# Ranking minibinder variants against a DMP19 domain protein

The target is the DNA mimic protein DMP19 C-terminal domain-containing protein.

Target sequence: MSKIDIRDIWFDFAAAFVRKKDASGWDTLTSQEQEIAALWMLEADVYGGGFLQFFCNGGEEAYIYAVRALQAIGAVHALEVIKSGYACIEHLSEDDRLTQLWDIPKMLTEEETDMLDKLDKRFWEDQDRLAEIAHRYYVHQLGISSPS

Starting binder sequence: PRRRGVIFRGRVYVFKIIEGEINKVYLDIAKPGHPDEIEVEVAEVSPDDTFEEINETLREALELIEDLL

Every structure and binding outcome here is a computed prediction, not a measurement.

## Asp36 to Pro

Binding to the target under Asp36 to Pro is predicted to improve over the starting design. The aspartate, in a binder loop, has no stable partner on the target, whereas proline rests against target Trp124. A nonpolar ring probably suits this aromatic surface better than a carboxylate, and may also stiffen the loop. Pro36 is carried forward.

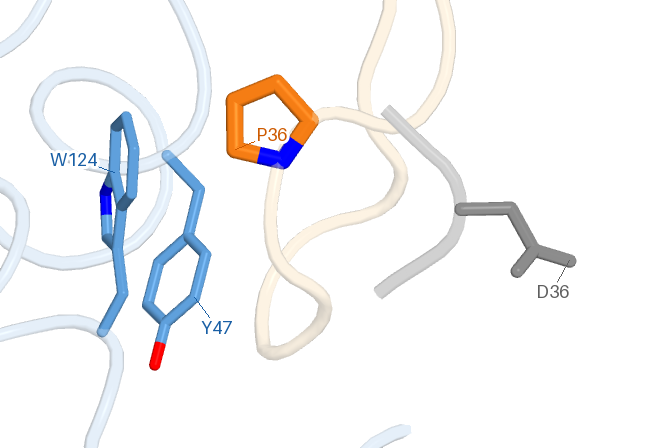
Asp36 to Pro near target Tyr47 and Trp124, with the old binder overlaid on the new pose, the old side chain gray, the new one orange and target residues blue. Throughout, dashed lines are the polar contacts of just the one model drawn; the discussion ignores those that don't recur across predictions.

## Gly5 to Tyr

Following Gly5 to Tyr, the candidate is expected to bind about as tightly as the best design so far. Glycine, in the binder's first strand, only grazes target Trp102 and Pro105. Tyrosine lies against target Trp102 and Lys106 and hydrogen-bonds to Asp103. Losses elsewhere may offset these gains: binder Val12 leaves target Trp102, and binder Gly33 loses its backbone hydrogen bond to target Arg7. Gly5 stays.

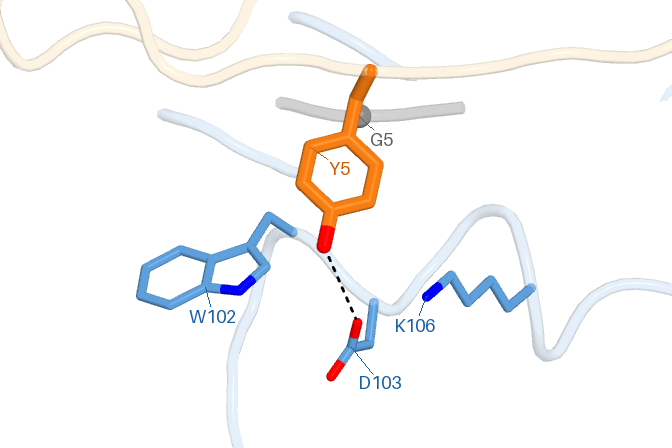
Gly5 to Tyr beside target Trp102, Asp103 and Lys106.

## Tyr13 to His

Tyr13 to His greatly reduces predicted target engagement relative to the best design so far. Tyrosine, in the binder's second strand, only brushes target Gln53, yet the histidine candidate cannot be placed reliably. The contacts do not explain so large a loss. Tyr13 is kept.

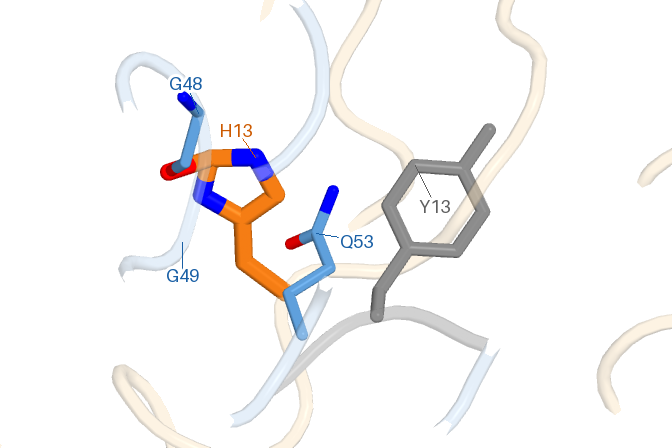
Tyr13 to His near target Gly48, Gly49 and Gln53.

## Val14 to Gln

Modelled binding under Val14 to Gln is impaired. At this second-strand position, both residues sit against target Leu52 and Gln53, with a backbone hydrogen bond to the latter. Elsewhere, binder Asp28 gains contact with target Trp124, and binder Pro35 and Pro36 with target Tyr47, while binder Gly33 loses its bond to target Arg7. A long polar amide may suit the leucine less well than compact valine does, and Val14 remains.

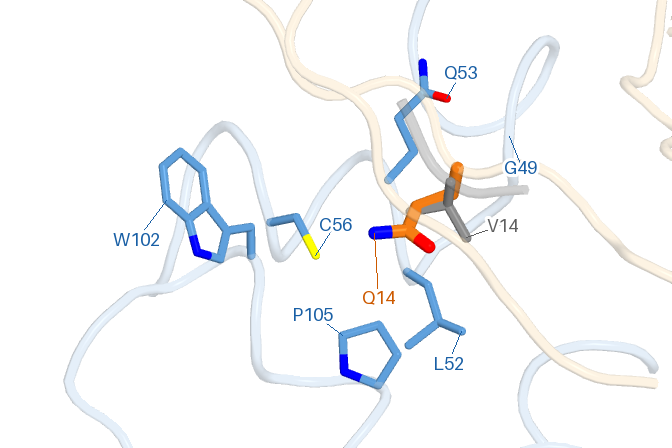
Val14 to Gln among target residues including Leu52, Gln53 and Cys56.

## Lys31 to Phe

Following Lys31 to Phe, the binder is predicted to hold the target far less tightly. The loop lysine forms a salt bridge with target Asp8, while phenylalanine merely skims target Tyr47. The candidate apparently gives up a charge pair for almost no packing, so it is set aside.

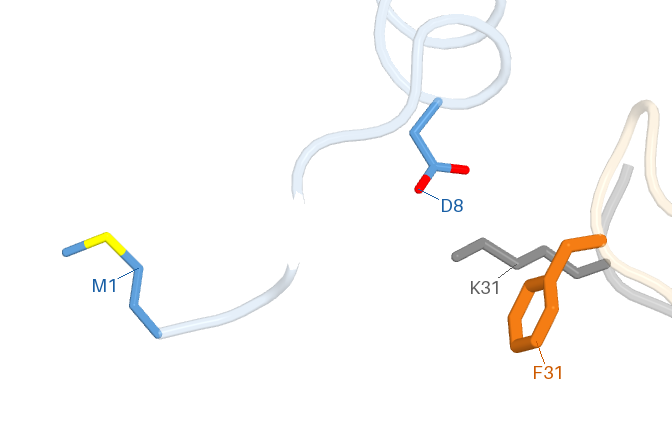
Lys31 to Phe with target Met1 and Asp8.

## Gly33 to Asp

The computed effect of Gly33 to Asp is a steep drop in engagement. This loop glycine hydrogen-bonds through its backbone to target Arg7; with aspartate, no dependable pose emerges. Although an acid could in principle pair with arginine, the loop may need a backbone shape that glycine adopts more easily. Gly33 is retained.

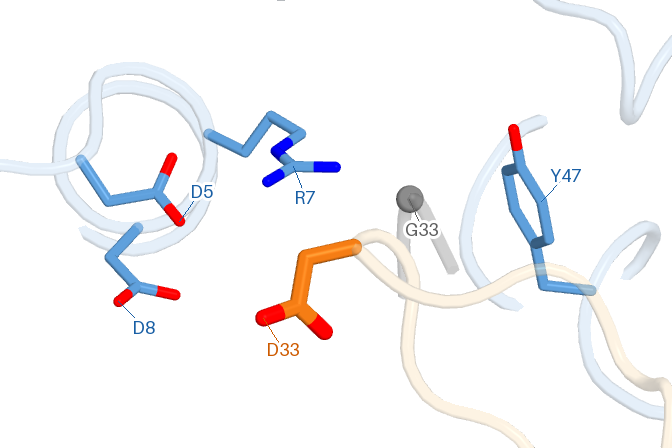
Gly33 to Asp near target Asp5, Arg7, Asp8 and Tyr47.

## Gly33 to Ile

Binding under Gly33 to Ile is predicted to be severely impaired. Where glycine bonds to target Arg7, isoleucine leaves the whole complex uncertain. Charged and hydrophobic replacements fare alike, suggesting a constraint of space or backbone geometry. The best design so far keeps its glycine.

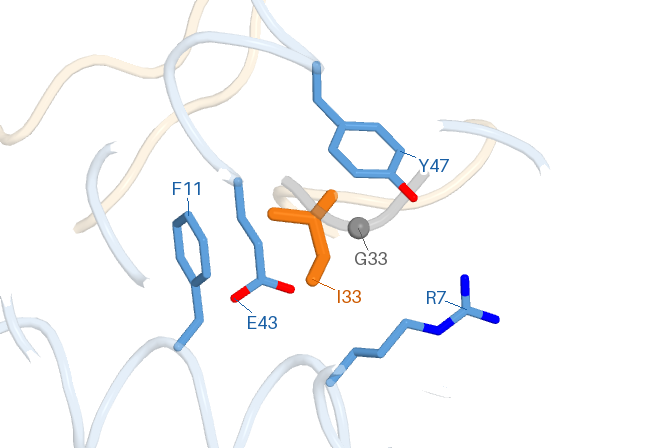
Gly33 to Ile near target Arg7, Phe11, Glu43 and Tyr47.

## Arg3 to Glu

Following Arg3 to Glu, the candidate is expected to bind much less tightly. Arginine, in the first strand, leans on target Leu52 and forms a salt bridge with target Asp117. The glutamate candidate has no trustworthy placement, plausibly because attraction to that aspartate turns into repulsion. The mutation is dropped.

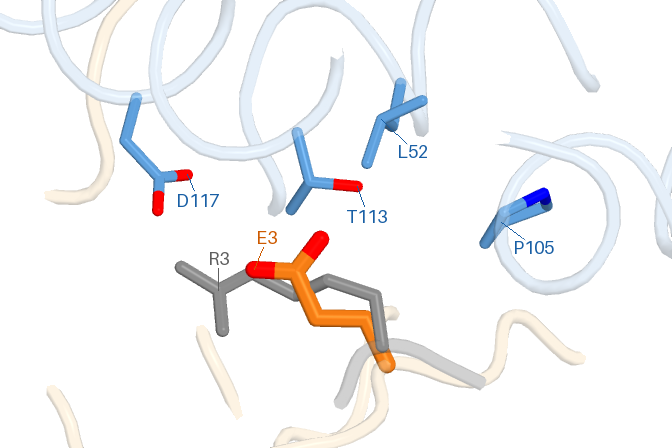
Arg3 to Glu, overlaid on the earlier design's pose, with target Leu52, Pro105, Thr113 and Asp117.

## Val14 to Thr

Val14 to Thr leaves modelled engagement far below that of the best design so far. Threonine keeps valine's packing against target Leu52 and Gln53 and its backbone bond to Gln53, and adds a hydrogen bond to the backbone of target Gly49. The contacts alone do not explain the decline. As with glutamine, removing water from a polar group here may cost more than it returns. Val14 stays.

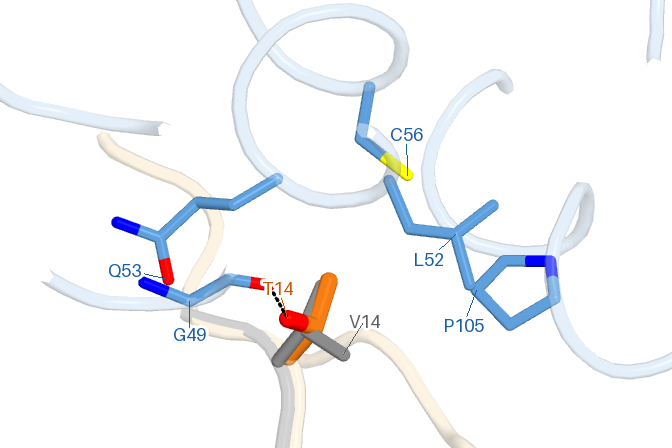
Val14 to Thr among target residues including Gly49, Leu52 and Gln53.

## Pro35 to Val

Predicted binding under Pro35 to Val is strongly impaired. The loop proline lies against target Trp124, whereas the valine candidate has no reliable pose. Both residues are nonpolar, so proline's ring shape or backbone restraint is probably what matters. Pro35 is kept.

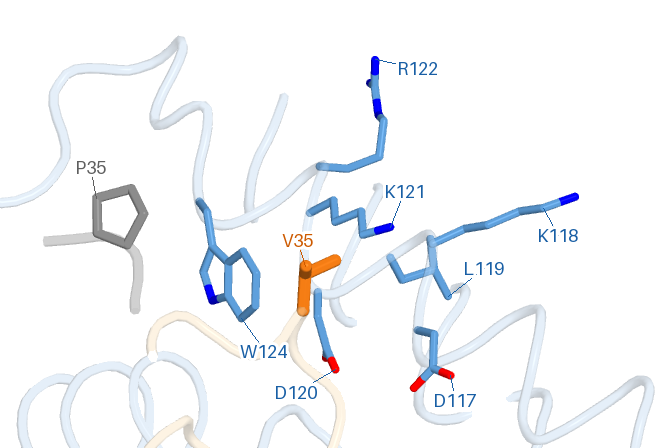
Pro35 to Val, overlaid on the earlier design's pose, with target residues including Asp120, Lys121 and Trp124.

## Tyr13 to Ser

Following Tyr13 to Ser, the binder is expected to bind far more weakly. Tyrosine makes only glancing contact with target Gln53, but serine, like histidine, leaves the binding mode uncertain. The tyrosine may support the binder's own fold, which interface contacts cannot establish. Tyr13 remains.

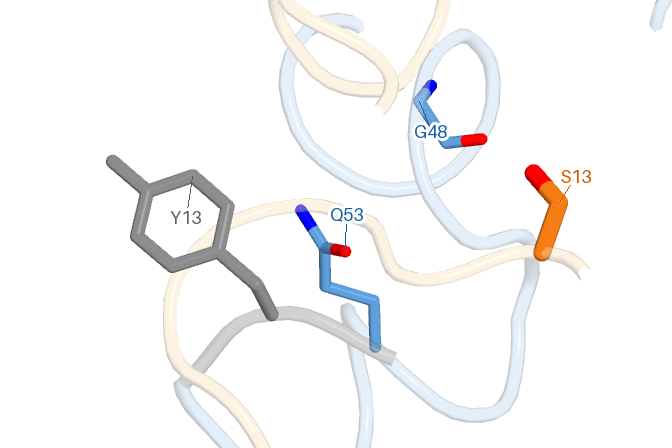
Tyr13 to Ser, overlaid on the earlier design's pose, near target Gly48 and Gln53.

## Pro32 to Ile

The predicted effect of Pro32 to Ile is a large reduction in engagement. This loop proline nestles against target Phe11, and with isoleucine no convincing complex is modelled. The bulkier, branched side chain may fit poorly or let the loop change shape. Pro32 is retained.

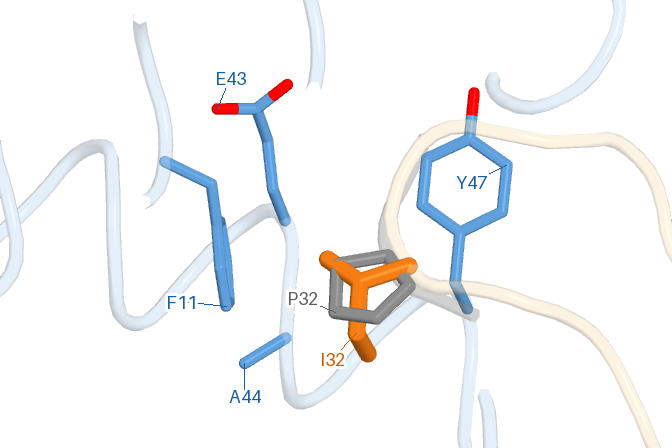
Pro32 to Ile beside target Phe11, Glu43, Ala44 and Tyr47.

## Lys31 to Thr

Computed binding under Lys31 to Thr is heavily impaired. Short, neutral threonine cannot reproduce lysine's salt bridge to target Asp8, and the candidate's position on the target is unclear. Together with the phenylalanine result, this suggests that the site needs a positive charge with some reach. Lys31 stays.

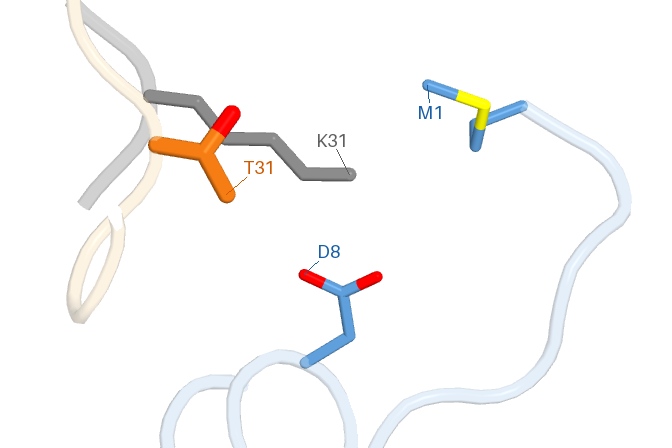
Lys31 to Thr with target Met1 and Asp8.

## Arg3 to Lys

Following Arg3 to Lys, the candidate is predicted to bind more tightly than the best design so far. Lysine preserves the contact with target Leu52 and the salt bridge to Asp117, and also meets target Thr113. Binder Pro35 gains contact with target Tyr47. Unlike glutamate, lysine conserves the positive charge, and its smaller tip may fit better than arginine's. Lys3 is carried forward.

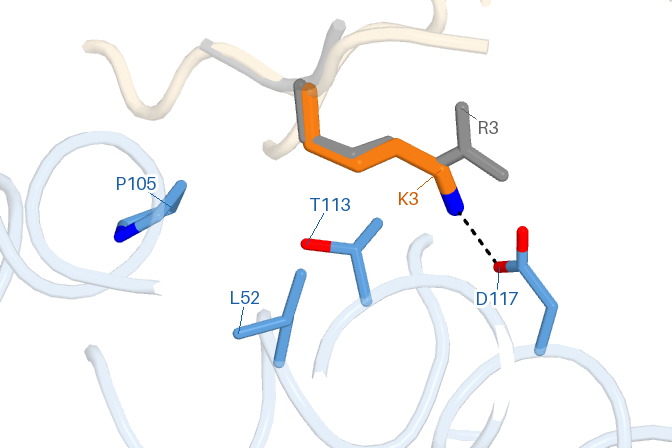
Arg3 to Lys with target Leu52, Pro105, Thr113 and Asp117.

## Pro1 to Met

Pro1 to Met gives modelled engagement comparable to the best design so far. At the binder's N-terminus, proline just grazes target Thr113 and Asp114, and methionine is similarly loose against target Glu110, Asp114 and Asp117. Binder His34 gains a hydrogen bond to target Arg7 without evident benefit. The terminus seems peripheral, and Pro1 stays.

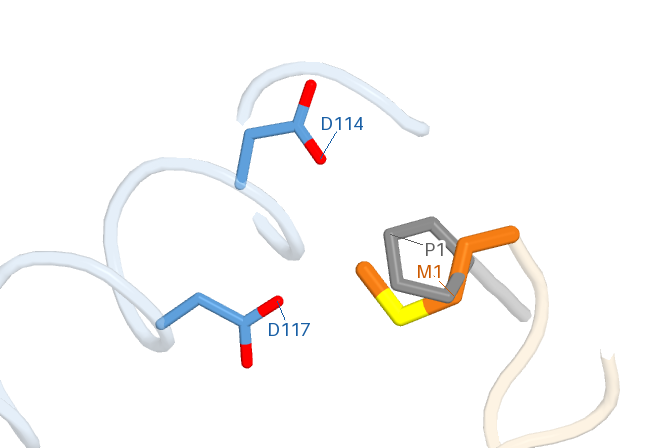
Pro1 to Met near target Asp114 and Asp117.

## Ile7 to Glu

Binding under Ile7 to Glu is predicted to improve. At this first-strand position, both side chains rest on target Trp102, while binder Pro32 loses a contact with target Glu43. These contacts do not account for the gain. Glutamate might keep its methylene groups against the ring while turning its charge toward water. Glu7 is carried forward.

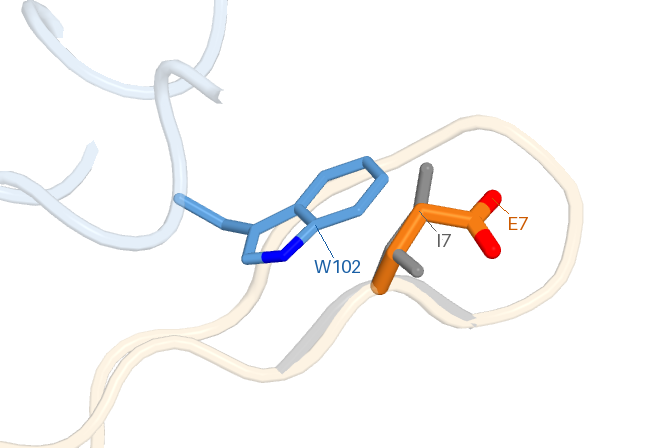
Ile7 to Glu beside target Trp102.

## Ala30 to Asn

Following Ala30 to Asn, the binder is expected to hold the target more tightly. The loop alanine scarcely reaches target Tyr47, whereas asparagine packs against it, as binder Pro36 now does too. Fuller coverage of this ring probably outweighs the loss of the backbone bond between binder Gly33 and target Arg7. Asn30 is adopted.

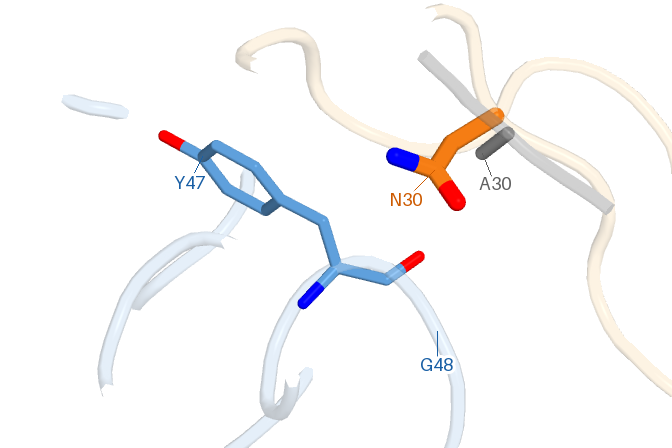
Ala30 to Asn beside target Tyr47 and Gly48.

## What this target wants from a binder

The best design overall combines Asp36 to Pro, Arg3 to Lys, Ile7 to Glu and Ala30 to Asn. Its predicted binding is far better than that of the starting design, and its interface is modelled with confidence.

Final binder sequence: PRKRGVEFRGRVYVFKIIEGEINKVYLDINKPGHPPEIEVEVAEVSPDDTFEEINETLREALELIEDLL

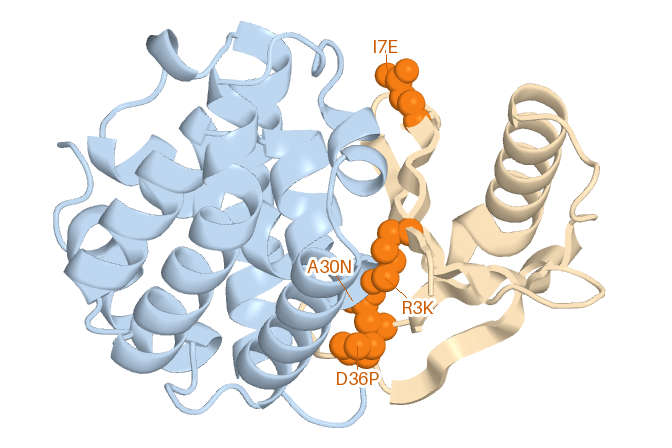
The whole final complex, with the target pale blue, the binder pale orange and side chains that differ from the start as orange spheres.

The predictions favor a binder that lays two strands and a loop against the target's helices, with positive side chains meeting its aspartates. Binder Lys3 pairs with target Asp117, binder Lys31 with target Asp8, and binder Arg11, which no candidate varies, with target Asp45.

Along the strands, they favor compact, nonpolar Val14 against target Leu52 and Gln53, and Glu7 over isoleucine beside target Trp102. Binder Val12, also unvaried, covers target Cys56, Asn57 and Trp102. Both valines add backbone hydrogen bonds.

In the loop, they favor close packing on aromatic rings: binder Pro32 on target Phe11, binder Asn30 on target Tyr47, and binder Pro35 and Pro36 on target Tyr47 and Trp124.

The predictions argue against reversing the charge at binder position 3, removing it at 31, making 14 polar, or trading Pro32 or Pro35 for branched side chains. They also favor keeping binder Tyr13 and Gly33, even though neither makes a firm target contact in the final model.